Client: The target is the flagellar protein FliT from Microvirga: MTETTFENAVDEMLGRLDPIMLVIQQGGGEAALYSLQQQLIELMGLIERNPGIEAATGDLYAAAEALVIDRAASLQPMARKLRLLVEAHQRFRNQLSAARPLKPGHKGVWLHGNLRFAA

The starting nanobody, numbered sequentially along its chain, is: DVQLVESGGGLVQPGGSLRLSCAASGRGFSIRRMGWFRQAPGKEREFVVAIIGGRTFYDAVSLEGRFTISRDNAKNTVYLQINSLRPEDTAVYYCASGRPFTPPLRFGPEDFDYWGQGTLVTVSS

Co-folded model of the target and the binder:
Amino acid sequence: MTETTFENAVDEMLGRLDPIMLVIQQGGGEAALYSLQQQLIELMGLIERNPGIEAATGDLYAAAEALVIDRAASLQPMARKLRLLVEAHQRFRNQLSAARPLKPGHKGVWLHGNLRFAA
Amino acid sequence: DVQLVESGGGLVQPGGSLRLSCAASGRGFSIRRMGWFRQAPGKEREFVVAIIGGRTFYDAVSLEGRFTISRDNAKNTVYLQINSLRPEDTAVYYCASGRPFTPPLRFGPEDFDYWGQGTLVTVSS
């Protein structure tokens, strides 16, 4: 994958991810979390192994999940969790901007050994 | 609390097929990581396949497409379809559940939080 083609693929994935993040911020539930999972998994197949991105991905999903679960349960004021989600999203984007493409024929950044996606 | 109950194990001949089921309790089934492990006598528990957000993860070399995981969110049930059974597939098969993303993303036994009691699959020649 050329550097320009990789940047376009990343931009396309962010273009799909960002609306999902807005839905979650605006009251989205489990369906939005499911969509977030799908987009994060697809992205992991495009990038070279990077511990910073792995951590940012985990943090992003955890923040989104915490917000959705707490809101569904009506347990806590949401302003802090909303802020944490926005911050986690920004850190994820920052980490992604430094990401390197996976070389053709190599495993994705998150997969060990012979692990693969299946259709 | 999440409870997982496997079923569908049994004695099968080589070349046969089985479908294992795992009934799960608790909320949030559709957004949990679900997976299958197996443990043959005298061996360590090994990863077979997992599903996160509708995406499947498996060891492509050792399993060669013979194992298919699927999830029915309406029934809170995950399935493992095993085709072209071989004697080396003889094992206790365990259903497991956990968080979708672990830092780092891994599929070892320590990366799943909840386990069923297992169901025995015996493939006899």
């Amino acid at each position: 994958m050329t550097e320009t083609t990789f940047e376009n693929a990343v931009d396309e994935m962010l273009g799909r991810l960002d609306p999902i993040m807005l839905v979650i911020q605006q009251g989205g539930g489990e369906a939005a979390l499911y969509s977030l999972q799908q987009q994060l998994i697809e992205l992991m197949g495009l990038i070279e192994r990077n511990p910073g991105i792995e951590a940012a991905t985990g943090d992003l999903y955890a923040a989104a999940e915490a917000l959705v679960i707490d809101r569904a349960a009506s347990l806590q004021p949401m302003a802090r969790k909303l802020r944490l989600l926005v911050e986690a999203h920004q850190r994820f984007r920052n980490q992604l901007s430094a990401a390197r493409p996976l070389k053709p024929g190599h495993k994705g950044v998150w997969l060990h050994g012979n692990l693969r996606f299946a259709a | 609390d999440v409870q997982l109950v496997e079923s569908g194990g049994g004695l099968v001949q080589p070349g046969g097929s089985l479908r294992l089921s795992c009934a799960a309790s608790g909320r949030g089934f559709s957004i949990r990581r679900m997976g299958w492990f197996r443990q043959a006598p005298g061996k360590e528990r090994e990863f077979v396949v997992a599903i996160i957000g509708g995406r499947t993860f498996y060891d492509a070399v050792s399993l060669e497409g013979r194992f298919t995981i699927s999830r029915d969110n309406a029934k809170n049930t995950v399935y493992l379809q095993i085709n072209s059974l071989r004697p080396e597939d003889t094992a206790v098969y365990y259903c497991a559940s956990g968080r979708p993303f672990t830092p780092p993303l891994r599929f070892g036994p320590e990366d799943f939080d909840y386990w069923g009691q297992g169901t025995l699959v015996t493939v006899s020649s």

Consultant: All structures and outcomes here are computed predictions, with no experimental check.

Client: What does the first trial, Ile31→Tyr in the binder's CDR1, do?

Consultant: It is predicted to diminish binding. Isoleucine lies against the target's Glu30, Leu33 and Tyr34. Tyrosine gives up Tyr34 and reaches Glu65 and Tyr61, while the binder's Ser30 loses its hydrogen bond to Glu30 and its Phe101 leaves target Met44. The ring may be too bulky here.

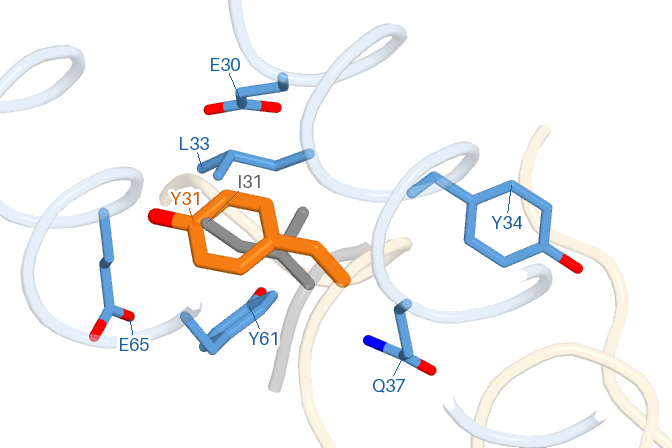
Ile31→Tyr near Glu30, Leu33, Tyr34 and Glu65, with the old side chain gray, the new one orange and target residues blue. Here and below, any dashes link polar atoms that lie close in one sampled model; some don't hold up in repeat predictions, and the text doesn't count them.

Client: And Phe57→Gln, in CDR2?

Consultant: The prediction is strongly deleterious. Phenylalanine sits among the target's hydrophobic Ile41, Leu111 and Phe117, whereas with glutamine the complex cannot be placed reliably. A polar amide probably suits that greasy patch poorly.

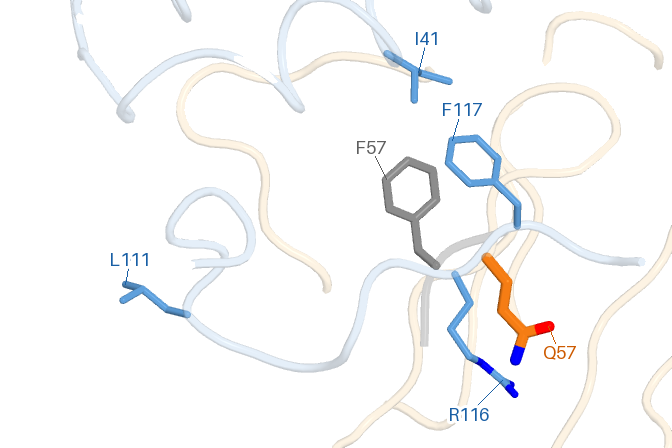
Phe57→Gln beside the target's Ile41, Leu111 and Phe117.

Client: What about Pro103→Met, in CDR3?

Consultant: This substitution is predicted to boost binding, and it enters the working design. Proline has no consistent partner, but methionine reaches the target's Glu54, Thr57 and Trp110. The binder's Pro104 also meets Arg49, and its Leu105 forms a backbone hydrogen bond with Trp110. A longer, flexible side chain seems to use vacant surface, and removing proline may let the loop settle.

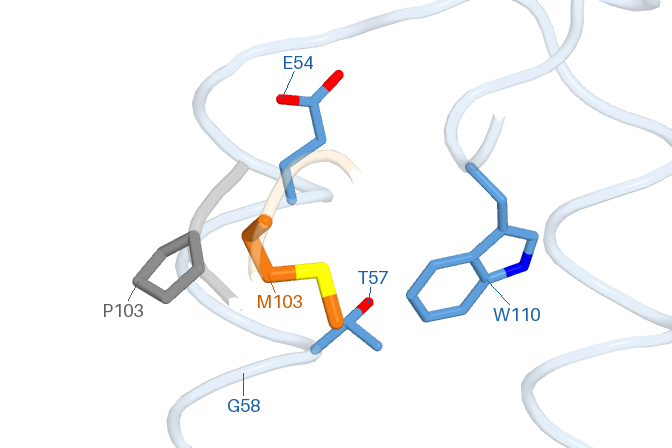
Pro103→Met with the target's Glu54, Thr57 and Trp110.

Client: How does Ile31→Val compare with that working design?

Consultant: It comes out neutral in the predictions, so isoleucine stays. Valine keeps the target's Leu33 and Tyr34 and the backbone hydrogen bond to Gln37, trading contact with Glu30 for contact with Gln37. A smaller branched side chain appears sufficient.

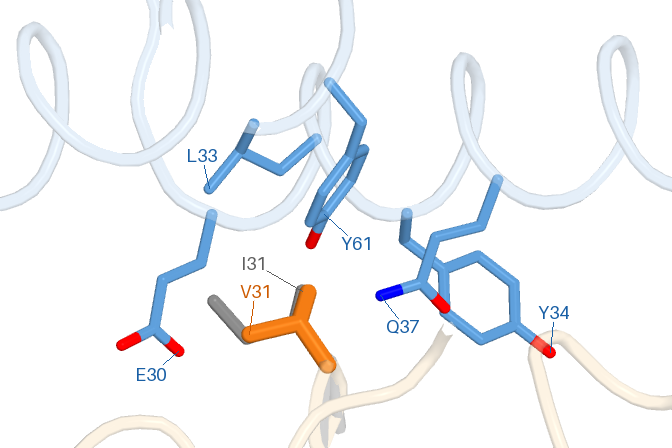
Ile31→Val among the target's Glu30, Leu33, Tyr34 and Gln37.

Client: What happens with Phe101→Leu, in CDR3?

Consultant: Predicted binding is essentially unchanged, and phenylalanine remains. Leucine loses the target's Gln37 but still touches Leu40, Ile41 and Tyr61. That suggests hydrophobic bulk matters more here than an aromatic ring.

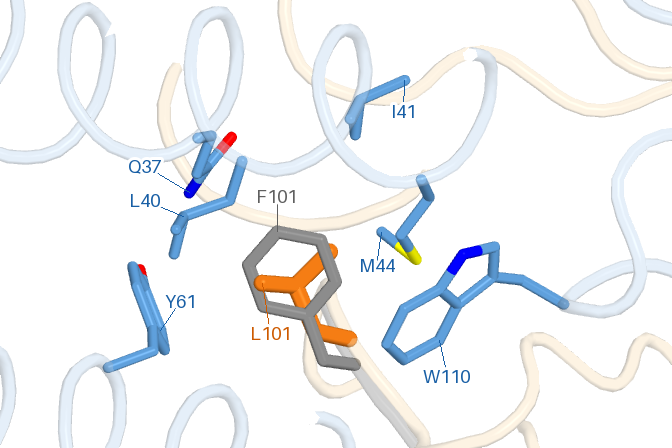
Phe101→Leu facing the target's Gln37, Leu40, Ile41 and Tyr61.

Client: And Gly54→Met, in CDR2?

Consultant: That is predicted to be deleterious, so it is dropped. Glycine only grazes the target's Tyr34, while methionine rests against it and makes backbone hydrogen bonds to Tyr34 and Gln38. These added contacts do not explain the result; perhaps the loop accommodates a long side chain poorly.

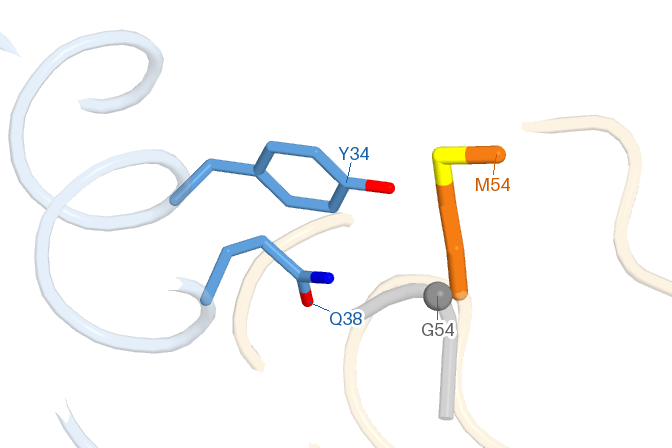
Gly54→Met next to the target's Tyr34 and Gln38.

Client: What does Ile31→Leu give?

Consultant: Binding is predicted to diminish, and isoleucine again stays. Leucine has the same target partners, Glu30, Leu33, Tyr34 and Gln37. Elsewhere, binder Met103 gains Ala55, but binder Phe57, Tyr58 and Ala60 lose their contact with Leu111, contact with Arg116 and backbone bond to Asn114, respectively. Since valine is tolerated and tyrosine is not, position 31 may prefer branching close to the backbone, at the beta carbon.

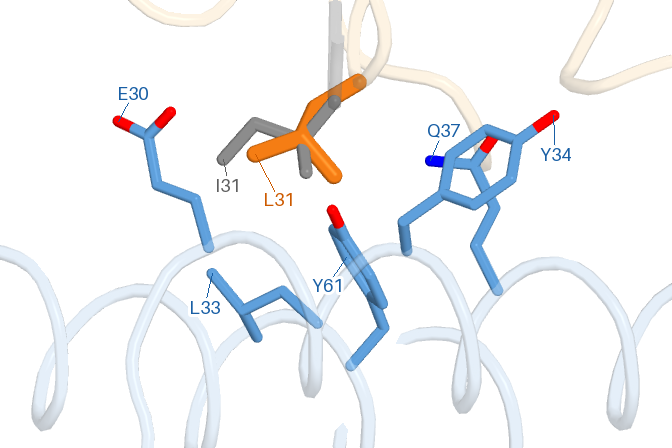
Ile31→Leu by the target's Glu30, Leu33, Tyr34 and Gln37.

Client: How about Gly28→Trp, in CDR1?

Consultant: The predictions call it beneficial, and it joins Met103 in the working design. Glycine offers only a backbone hydrogen bond to the target's Glu30. Tryptophan instead lies across Glu30, Val68, Ile69 and Ala72, and the binder's Ser30 gains a backbone bond to Glu30. The broad ring likely covers a hydrophobic patch that glycine leaves bare.

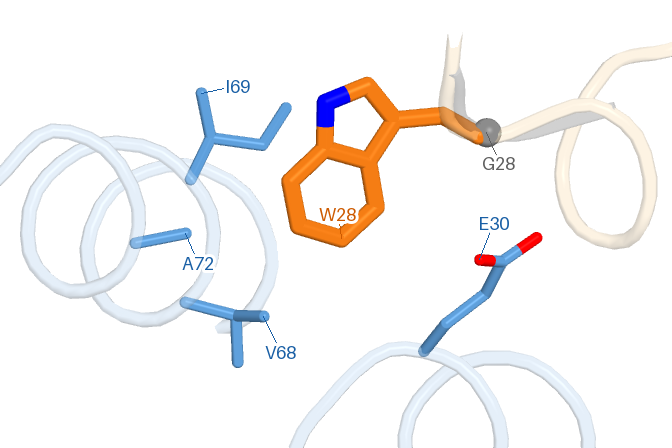
Gly28→Trp with the target's Glu30, Val68, Ile69 and Ala72.

Client: What comes of Gly54→Ser?

Consultant: A neutral result is predicted, so glycine is retained. In the current working design, its backbone hydrogen-bonds to the target's Tyr34; serine bonds to Gln38 instead, through both backbone and side chain. This looks like an even exchange, with a small residue fitting more easily than methionine.

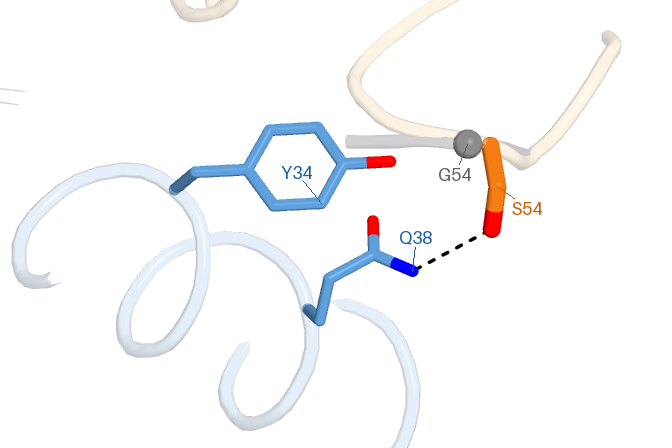
Gly54→Ser near the target's Tyr34 and Gln38.

Client: And Ser30→Ile, in CDR1?

Consultant: It makes no clear difference to predicted binding and is not adopted. Isoleucine cannot make serine's side-chain hydrogen bond to the target's Glu30, but it stays against that residue, keeps the backbone bond and adds Tyr34. The nonpolar contact may offset the lost polar one.

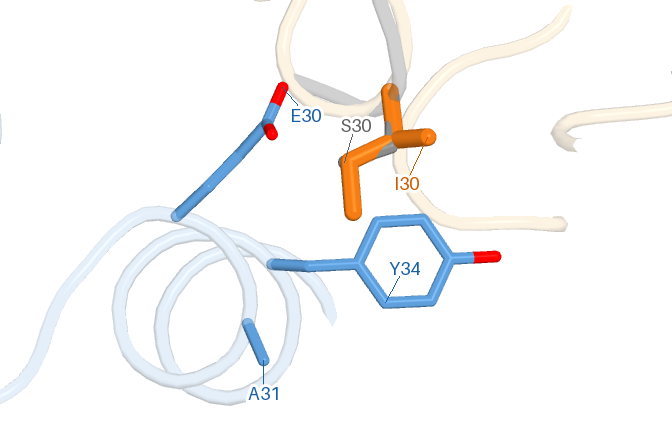
Ser30→Ile beside the target's Glu30 and Tyr34.

Client: What is the effect of Trp28→Leu?

Consultant: It is predicted to be deleterious, so tryptophan stays. Leucine still meets the target's Glu30 and Ile69 but no longer reaches Val68 or Ala72. Being hydrophobic is apparently not enough; the side chain also needs to span the patch.

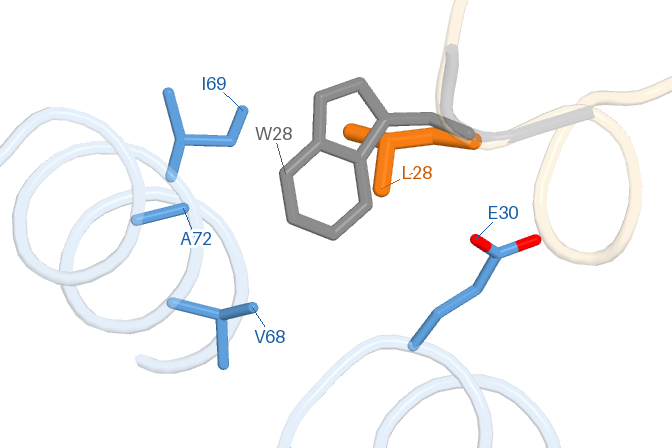
Trp28→Leu against the target's Glu30, Val68, Ile69 and Ala72.

Client: How does Phe57→Leu fare?

Consultant: The predicted effect is neutral, and the working design is unchanged. Leucine keeps the target's Leu111 and Phe117 and swaps Ile41 for Leu115, while the binder's Arg55 gains Phe117. Set beside glutamine, this suggests the site needs a nonpolar residue, though not necessarily an aromatic one.

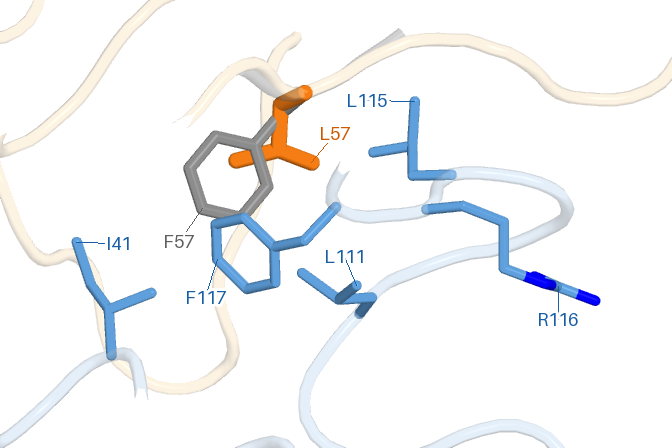
Phe57→Leu among the target's Ile41, Leu111, Leu115 and Phe117.

Client: And Phe57→Ile?

Consultant: Here a boost in binding is predicted, and the substitution is carried forward. Like leucine, isoleucine leaves the target's Ile41 and touches Leu111, Leu115 and Phe117, so its own partners do not explain the difference. However, binder Tyr58 now meets Phe117, and binder Phe107 meets Leu111. Beta branching may favor an extended backbone here and seat these residues better along the target's strand.

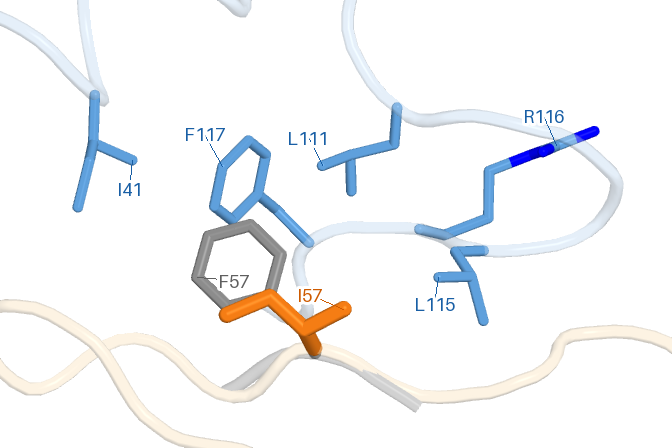
Phe57→Ile with the target's Ile41, Leu111, Leu115 and Phe117.

Client: What about Ile52→Phe, in CDR2?

Consultant: Diminished binding is the prediction, so isoleucine remains. Phenylalanine keeps the target's Ile41 and adds Gln37, but the binder's Gly53 loses its backbone hydrogen bond to Gln37, its Pro100 leaves Gln37, and its Phe101 leaves Ile41. Binder Phe101 and Met103 do pick up Thr57 and Met44, respectively. The ring probably crowds neighbors that already fit well.

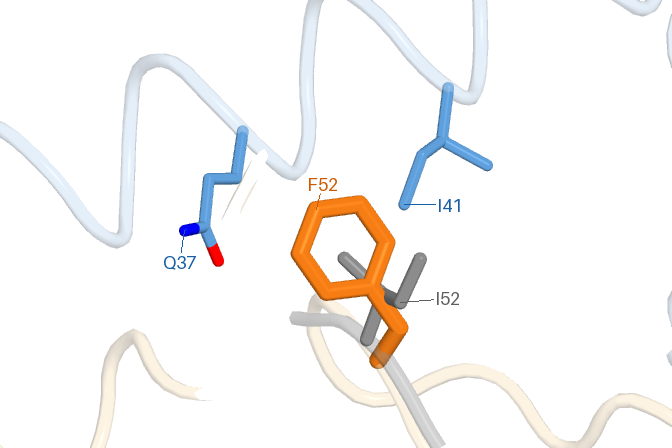
Ile52→Phe next to the target's Gln37 and Ile41.

Client: And Met103→Leu?

Consultant: This is predicted to be neutral, and methionine is kept. Leucine holds the target's Glu54 and Thr57 but loses Trp110, while the binder's Pro104 gains Glu54. Direct contact with Trp110 therefore seems dispensable.

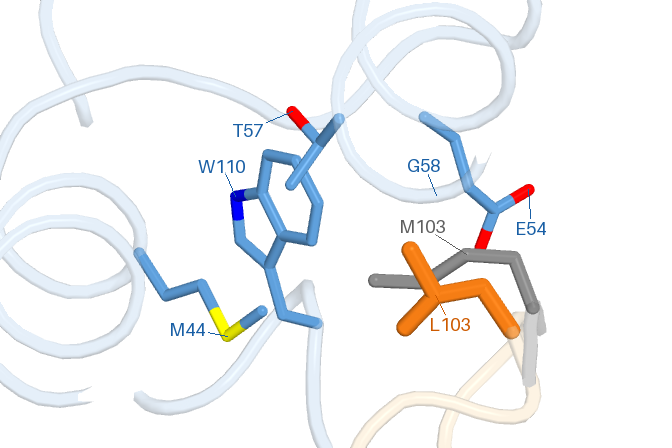
Met103→Leu near the target's Glu54, Thr57 and Trp110.

Client: Which design is best overall?

Consultant: The one carrying Gly28→Trp + Phe57→Ile + Pro103→Met. It is predicted to bind far better than the starting nanobody, and its interface is modelled with confidence.

Its sequence is: DVQLVESGGGLVQPGGSLRLSCAASGRWFSIRRMGWFRQAPGKEREFVVAIIGGRTIYDAVSLEGRFTISRDNAKNTVYLQINSLRPEDTAVYYCASGRPFTMPLRFGPEDFDYWGQGTLVTVSS

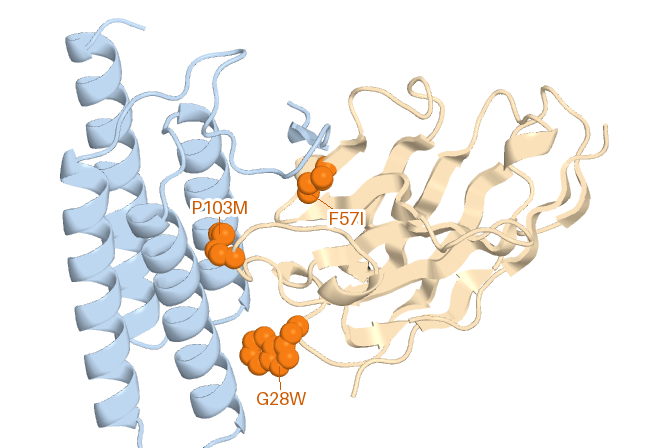
The whole final complex, with the target pale blue, the binder pale orange and the side chains that differ from the start as orange spheres.

Client: What does this target want from a binder?

Consultant: The predictions favor hydrophobic side chains matched in shape to each patch. On the target's helices, that means a broad ring at binder position 28 over Val68, Ile69 and Ala72, and isoleucine or valine at 31 against Leu33 and Tyr34. Phenylalanine or leucine serves at 101, by Leu40, Ile41 and Tyr61, and methionine or leucine at 103, by Glu54 and Thr57.

Near the target's C-terminus, they favor a nonpolar residue at binder position 57, with isoleucine the best of those tried, against Leu111, Leu115 and Phe117. The final model also has backbone hydrogen bonds from binder Thr56, Tyr58 and Ala60 to target Ala118, Arg116 and Asn114, and from binder Ile31 and Gly53 to Gln37, which look worth preserving. Binder position 30 accepts serine or isoleucine, and 54 accepts glycine or serine.

The predictions disfavor glutamine at 57, tyrosine or leucine at 31, phenylalanine at 52, methionine at 54, and shrinking Trp28 to leucine. Added bulk seems to pay where it covers unused target surface, and to cost where it displaces existing contacts.